Substitutions in a minibinder against the SchA ABM domain

The target is the ABM domain of protein SchA from Streptomyces halstedii. The site combines helical surfaces with neighbouring strands, and it presents both hydrophobic and charged side chains.

Target sequence: VRVVLMLDIRDGTQAEVLDAYERMSDRVAAVPGHISDQLCQSLENPTQWLITSEWESAPEFLAWANSEEHLEMVRPLEPYVRGTHSMRYSVL

Starting sequence of the 90-residue minibinder: QREARRARRARRRERRAARRAERGEEEDEEINEAVDDIIDETTETEEEQNGVEVSDLEDESAYDFARRHYKKNGPEAALEAAYHFLNWSF

Nothing here has been assayed, and every structure and effect on binding is a model's prediction. Substitutions are always in the binder, and each variant is made from the best design so far and compared with it. The calculation cannot place the starting design reliably on the target.

(1) F65L in helix 3, W88V in helix 4 and F90L at the C-terminus are together predicted to destabilize the complex. Each replaces an aromatic ring system with a smaller aliphatic side chain, which may leave less surface to bury. Neither design has a dependable binding geometry, however, and the three effects cannot be separated. The starting design is retained.

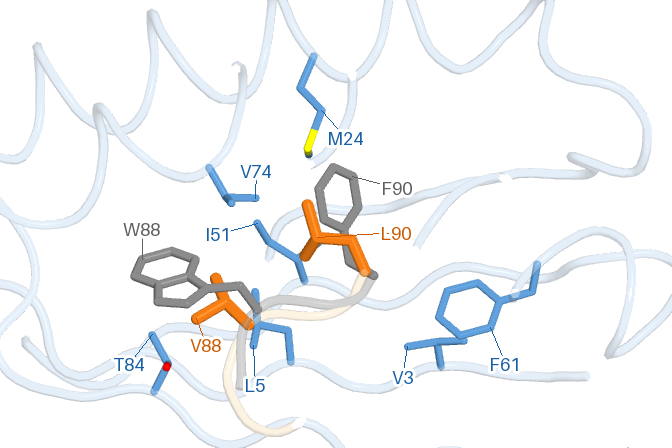
F90L and W88V near target L5, M24, I51, F61 and V74, with old side chains in gray, new ones in orange and target residues in blue. In every panel, a dashed line is a polar contact in that particular model; a bond that most other predictions lack is treated as absent in the text.

(2) F85H, in helix 4, leaves predicted binding about the same. Histidine keeps a flat ring while adding polarity, but the binder's placement remains uncertain, so the result says little about what this position needs. F85 stays.

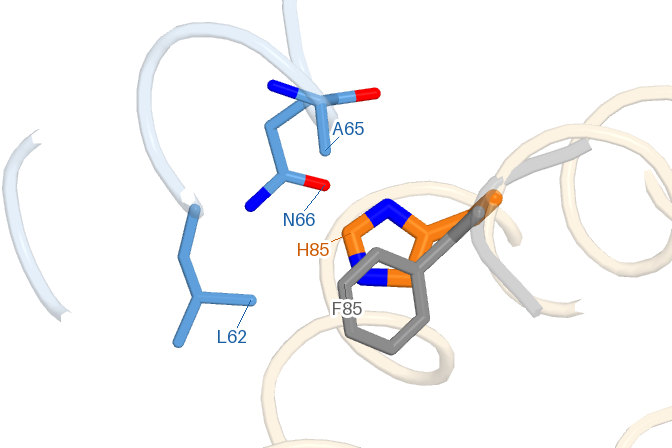
F85H beside target L62, A65 and N66.

(3) N87H, also in helix 4, is neither favored nor disfavored by the calculation. A small amide gives way to a larger ring that can also form hydrogen bonds. No contacts can be assigned to either residue, and N87 is kept.

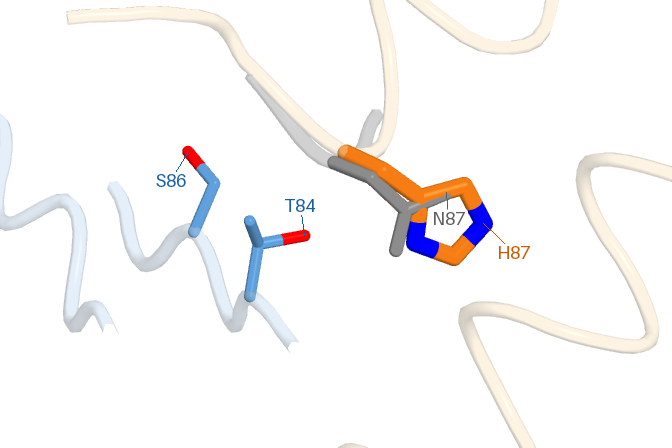
N87H with target T84 and S86.

(4) With L57F in helix 3, the predicted stability of the complex is essentially unchanged. The larger, aromatic side chain does not settle the binder into a defined position, and the substitution is not carried forward.

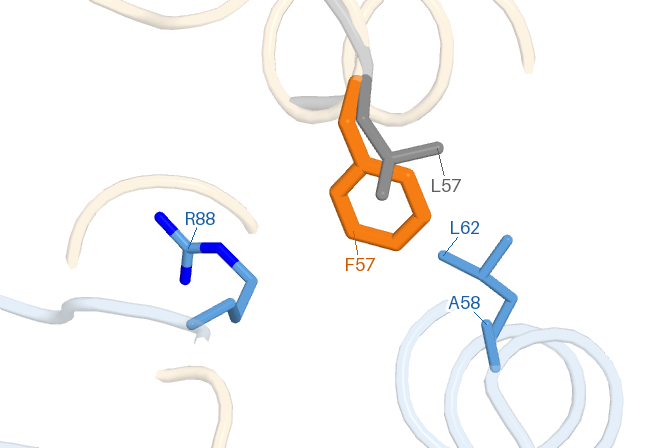
L57F near target A58, L62 and R88, with the old binder superimposed on the new pose.

(5) F65Q probably makes predicted binding weaker. Glutamine puts a flexible polar amide where helix 3 had a hydrophobic ring. A loss of packing surface is plausible, but there is no reliable geometry to confirm it. F65 is retained.

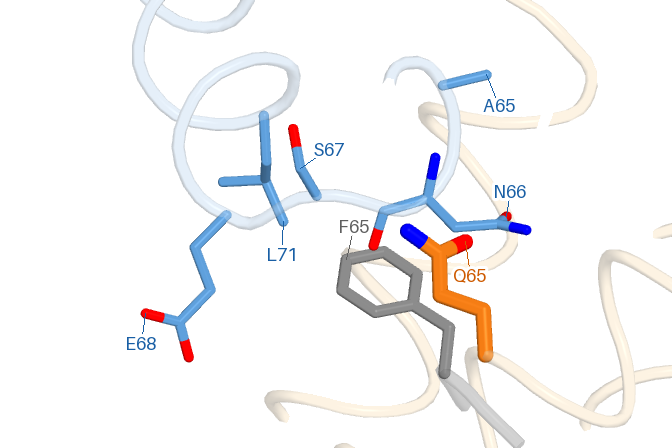
F65Q with target A65, N66, S67, E68 and L71.

(6) E58Q, in helix 3, is disfavored by the calculation. The side chain keeps nearly the same size and shape but loses its negative charge, which suggests that the charge is useful. Its partner cannot be identified while the binder's position is unresolved. E58 stays.

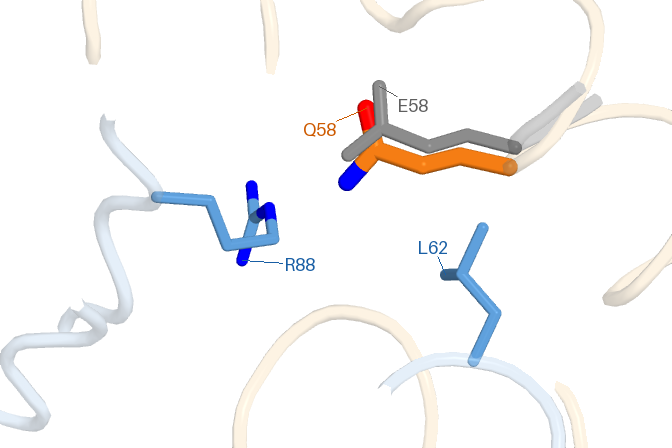
E58Q beside target L62 and R88.

(7) E29A and E46Y in helix 2, combined with S61A in helix 3, are predicted to stabilize the complex. The binder now takes a well-defined position. Its Y46 hydrogen-bonds to the backbone of target S86 and to target R88, while its A61 rests against target L62. Binder A29 makes no consistent contact with the target. Tyrosine plausibly supplies the reach to meet the target strand, and alanine suits both a helix and a nonpolar neighbour, but no single substitution can be credited. All three are carried forward.

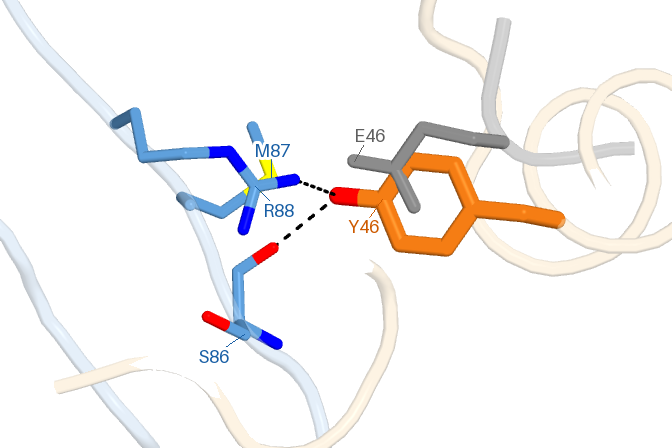
E46Y with target S86, M87 and R88.

(8) With N50S in helix 2, predicted binding is slightly stronger. Binder N50 lies against target H85 and hydrogen-bonds to it, whereas the shorter serine only grazes that residue. This loss of contact does not explain the small gain. S50 becomes part of the best design so far.

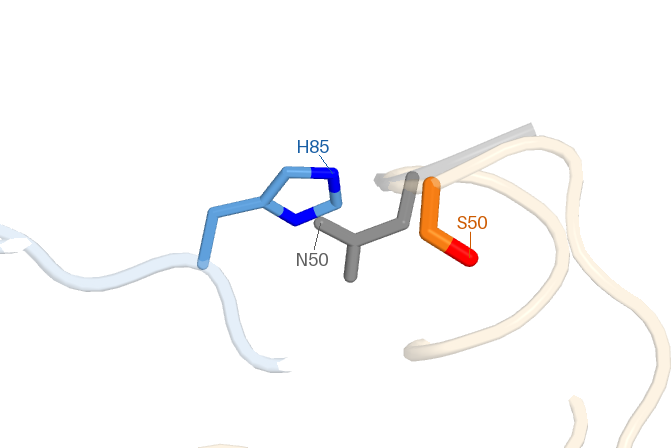
N50S beside target H85.

(9) E80Y, in helix 4, is predicted to destabilize the complex. The glutamate contacts target L71 and forms a salt bridge with target R75. Tyrosine lies against both and hydrogen-bonds to target R75 and E78, but it cannot pair charges. Binder Y46 gains contact with target H85, while binder H84, W88 and F90 lose contact with target V74, L7 and H70, respectively. The new interactions apparently do not repay the lost salt bridge and looser packing, and E80 is kept.

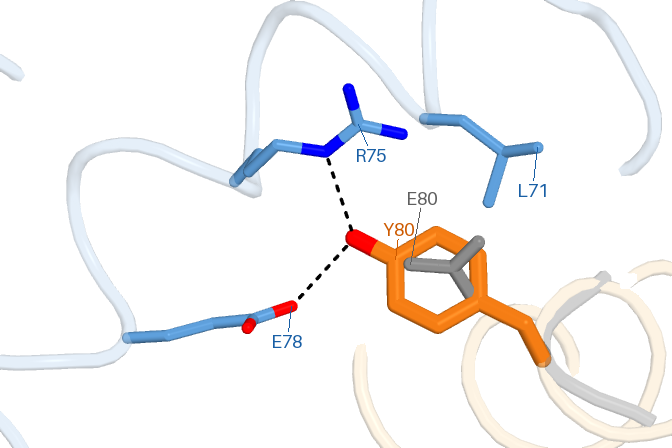
E80Y with target L71, R75 and E78.

(10) H69Y, in helix 3, gives weaker predicted binding. The histidine's hydrogen bond to target E68 is replaced by packing of the larger ring on the same residue. Binder K72 gains a salt bridge with target E68 and binder Y46 meets target H85, but binder V52 and H84 separate from target M87 and L71, respectively. The bulky ring may be shifting how the binder sits. The substitution is dropped.

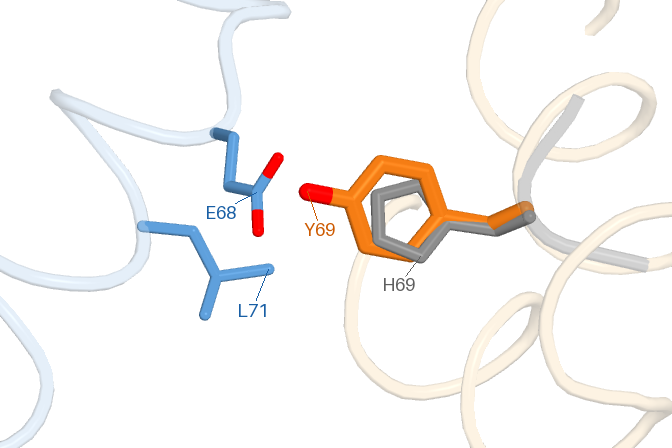
H69Y near target E68 and L71.

(11) N87L is strongly disfavored by the calculation. Binder N87 makes a backbone hydrogen bond with target T84, and with leucine the binder can no longer be placed reliably. Leucine has the same backbone groups, so that bond alone does not explain the result. A branched hydrophobic side chain may fit poorly beside this polar stretch of the target strand. N87 is retained.

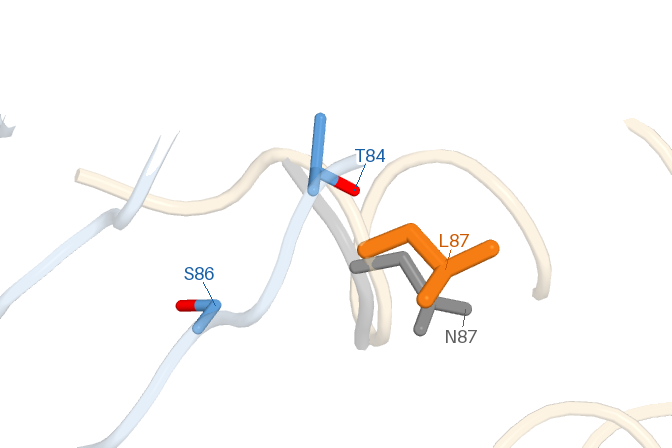
N87L with target T84 and S86.

(12) F65H, L86S and F90R together make predicted binding much weaker, and the complex loses its defined geometry. Before the change, binder F65 lies along target N66, S67 and E68, and binder L86 makes a backbone hydrogen bond with target R88. Binder F90 sits among target L5, M24, I51, W64, H70 and V74. Placing a charged arginine in that largely hydrophobic pocket is likely to be costly, although the other two substitutions also remove nonpolar surface and may share the blame. None is kept.

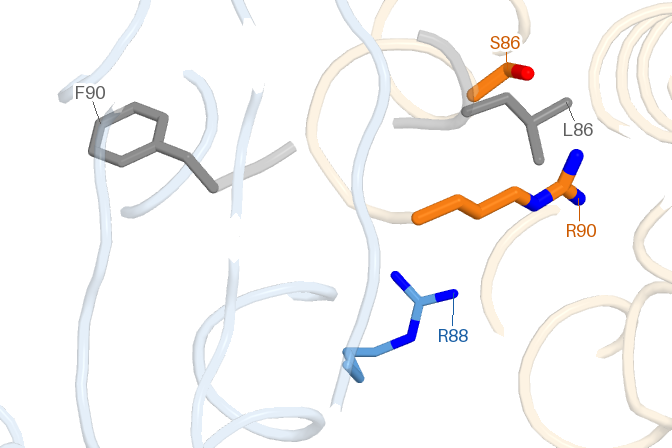
F90R and L86S with target R88, the old binder superimposed on the new pose.

(13) H69L is predicted to stabilize the complex greatly. Leucine gives up the hydrogen bond to target E68 and packs against it instead, presumably along the nonpolar stem of the glutamate. Binder K72 gains a salt bridge with target E68, binder F85 gains a backbone hydrogen bond with target R88, and binder F90 exchanges target H70 for M73. The K72 salt bridge also appears with the disfavored tyrosine, so it cannot be the whole explanation. Replacing a rigid ring may let the wider interface seat better. L69 is carried forward.

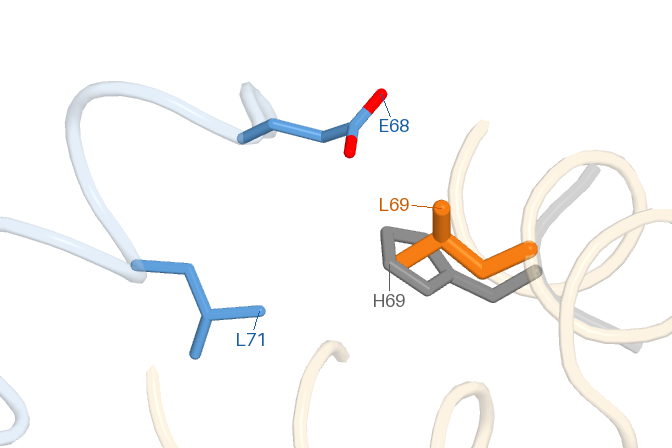
H69L near target E68 and L71.

(14) The combination of A61S and A62Q in helix 3 with S89A in the terminal loop is disfavored by the calculation. Binder S61 still touches target L62 and adds a hydrogen bond to target N66, which binder residue 62 only brushes in either form. Binder A89 keeps the contact with target F61 and the backbone bond with target S86, but lacks the serine's further hydrogen bonds to target S86 and R88. Helix 3 gains packing on target P59, L62 and L71, while binder Y46 and F85 lose their bonds to target R88 and binder H84 leaves target V74. A weakened polar network along the strand is a plausible cause, though S89A is not tested alone. All three are discarded.

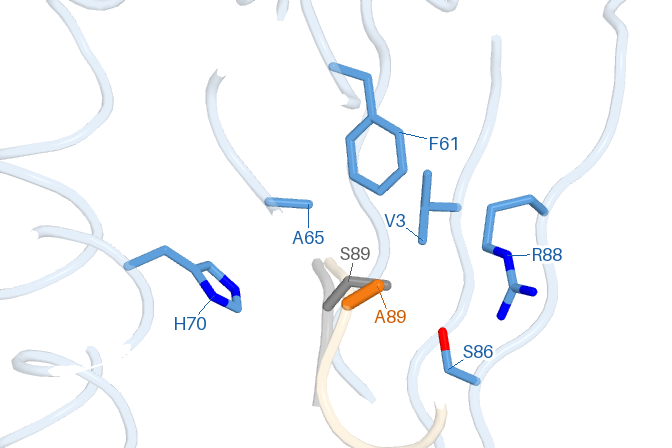
S89A among target F61, A65, H70, S86 and R88.

(15) L57E makes no appreciable difference to predicted binding. Glutamate contacts target L62 as leucine does, which suggests that this position does not need a fully hydrophobic side chain. Elsewhere, gains such as binder F90 reaching target V28 may offset losses such as the backbone bond between binder W88 and target H70. L57 stays.

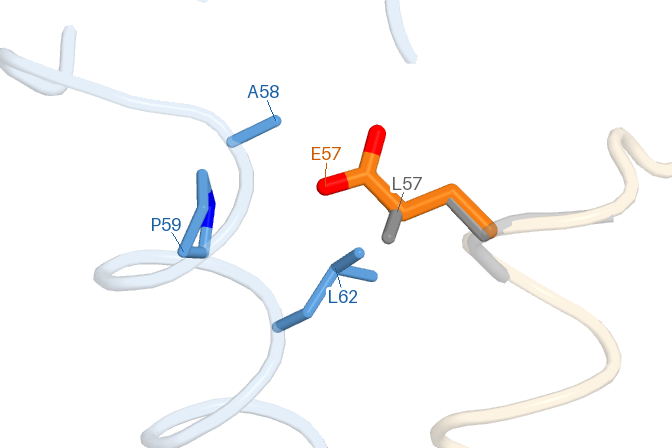
L57E beside target A58, P59 and L62.

(16) S89W is predicted to destabilize the complex severely. Tryptophan keeps the backbone bond with target S86 and extends the packing from target F61 to L62, A65 and R88, but it forfeits the serine's other hydrogen bonds to target S86 and R88. Despite some added contacts elsewhere, binder F85 loses target L62 and A65, and binder Y46 loses its bond to target R88. The large indole appears to displace F85 from a surface that it already covers. S89 is kept.

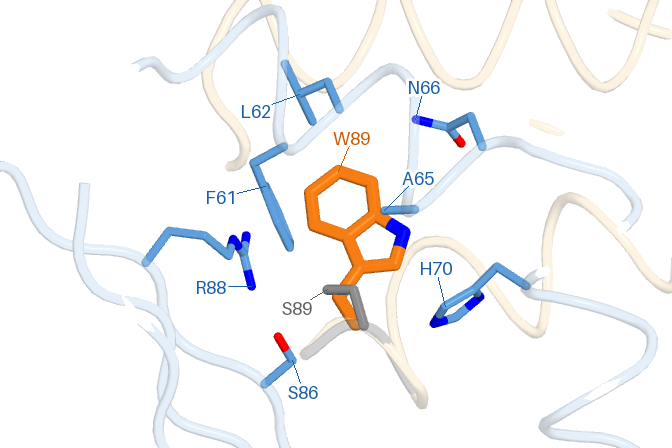
S89W among target F61, L62, A65, S86 and R88.

(17) With L69Q, predicted binding is about as strong as before. Glutamine hydrogen-bonds to target E68 where leucine packs against it. Binder F65 gains contact with target L71, binder H84 loses that contact and its bond to target E78, and binder F85 loses its backbone bond with target R88. Since a polar residue does as well as leucine, hydrophobicity is unlikely to be the deciding feature. What the two share is a medium-sized side chain without a ring. L69 is retained.

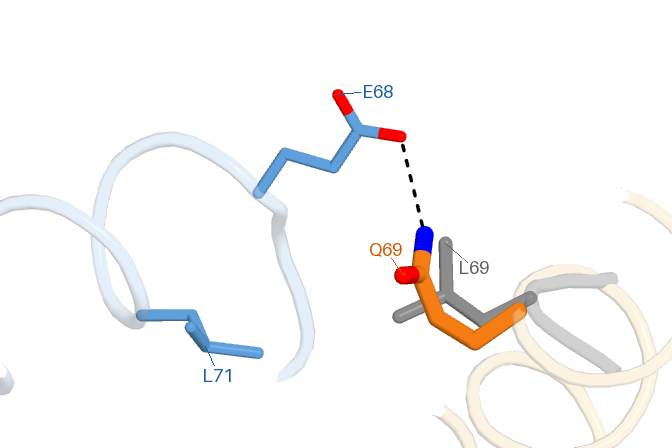
L69Q near target E68 and L71.

(18) E27K, L69H and W88E together are strongly disfavored by the calculation. Binder residue 27, in a loop, has no lasting target contact with either charge. Binder H69 hydrogen-bonds to target E68 and lies against it, while binder F65 and K72 lose their interactions with that glutamate. Binder W88 spans target V74, L77, E78, V81 and T84 and makes a backbone bond with target H70, whereas E88 reaches only target V74 and E78 and brings its negative charge close to the latter. Lost burial and charge repulsion are likely costs, but the variant also reverses the highly favorable H69L, so W88E cannot take all the blame. The substitutions are not kept.

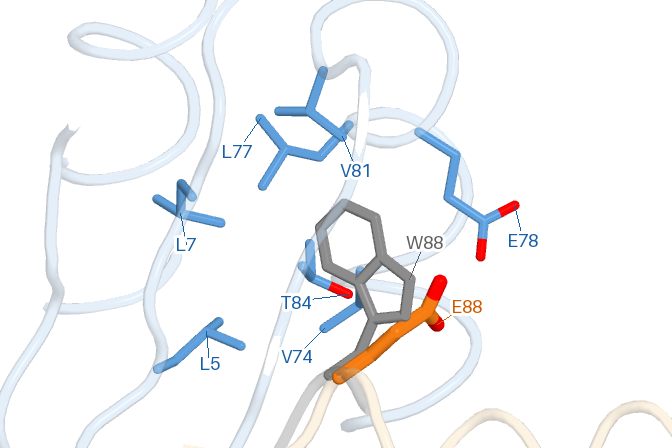
W88E among target V74, L77, E78, V81 and T84.

The best design overall is variant 13, which carries E29A, E46Y, N50S, S61A and H69L. Its predicted binding is much stronger than that of the starting design, and its interface is modelled with confidence.

Final sequence: QREARRARRARRRERRAARRAERGEEEDAEINEAVDDIIDETTETYEEQSGVEVSDLEDEAAYDFARRLYKKNGPEAALEAAYHFLNWSF

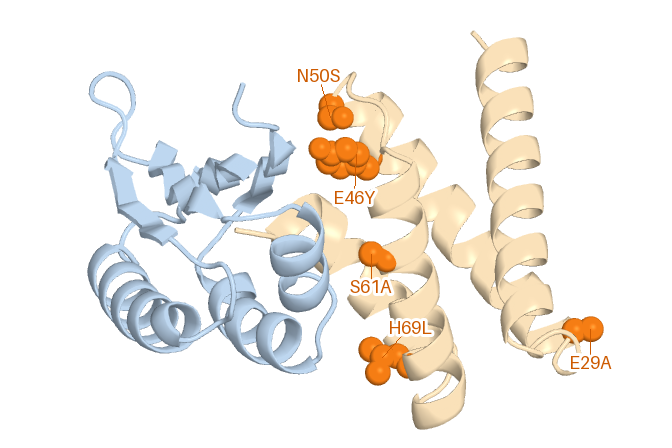
The final complex, with the target in pale blue, the binder in pale orange and the side chains that differ from the start as orange spheres.

The predictions favor a binder that anchors its C-terminal end in the target's hydrophobic surface with large aromatic side chains. Binder F90 sits among target L5, M24, I51, M73 and V74, binder W88 covers target V74, L77 and V81, and binder F85 lies on target L62 and A65. Smaller or charged residues at binder positions 88 and 90 are disfavored, although they appear only in combined variants.

Along target T84 to R88, the calculation favors hydrogen bonding. Binder residues 85, 86, 87 and 89 make backbone bonds there, supported by a small hydroxyl side chain at 89, a polar residue at 87 and, from a favored combination, tyrosine at 46. Acidic residues suit binder positions 58 and 80, where they pair with target R88 and R75, and binder K72 pairs with target E68. On helix 3, the predictions favor leucine or glutamine at 69, probably phenylalanine at 65, and combinations with alanine at 61, while position 57 accepts leucine or glutamate. The changes to avoid are histidine or tyrosine at 69, leucine at 87, bulk at 89, charge in the hydrophobic anchors and loss of the acidic partners for the target's arginines.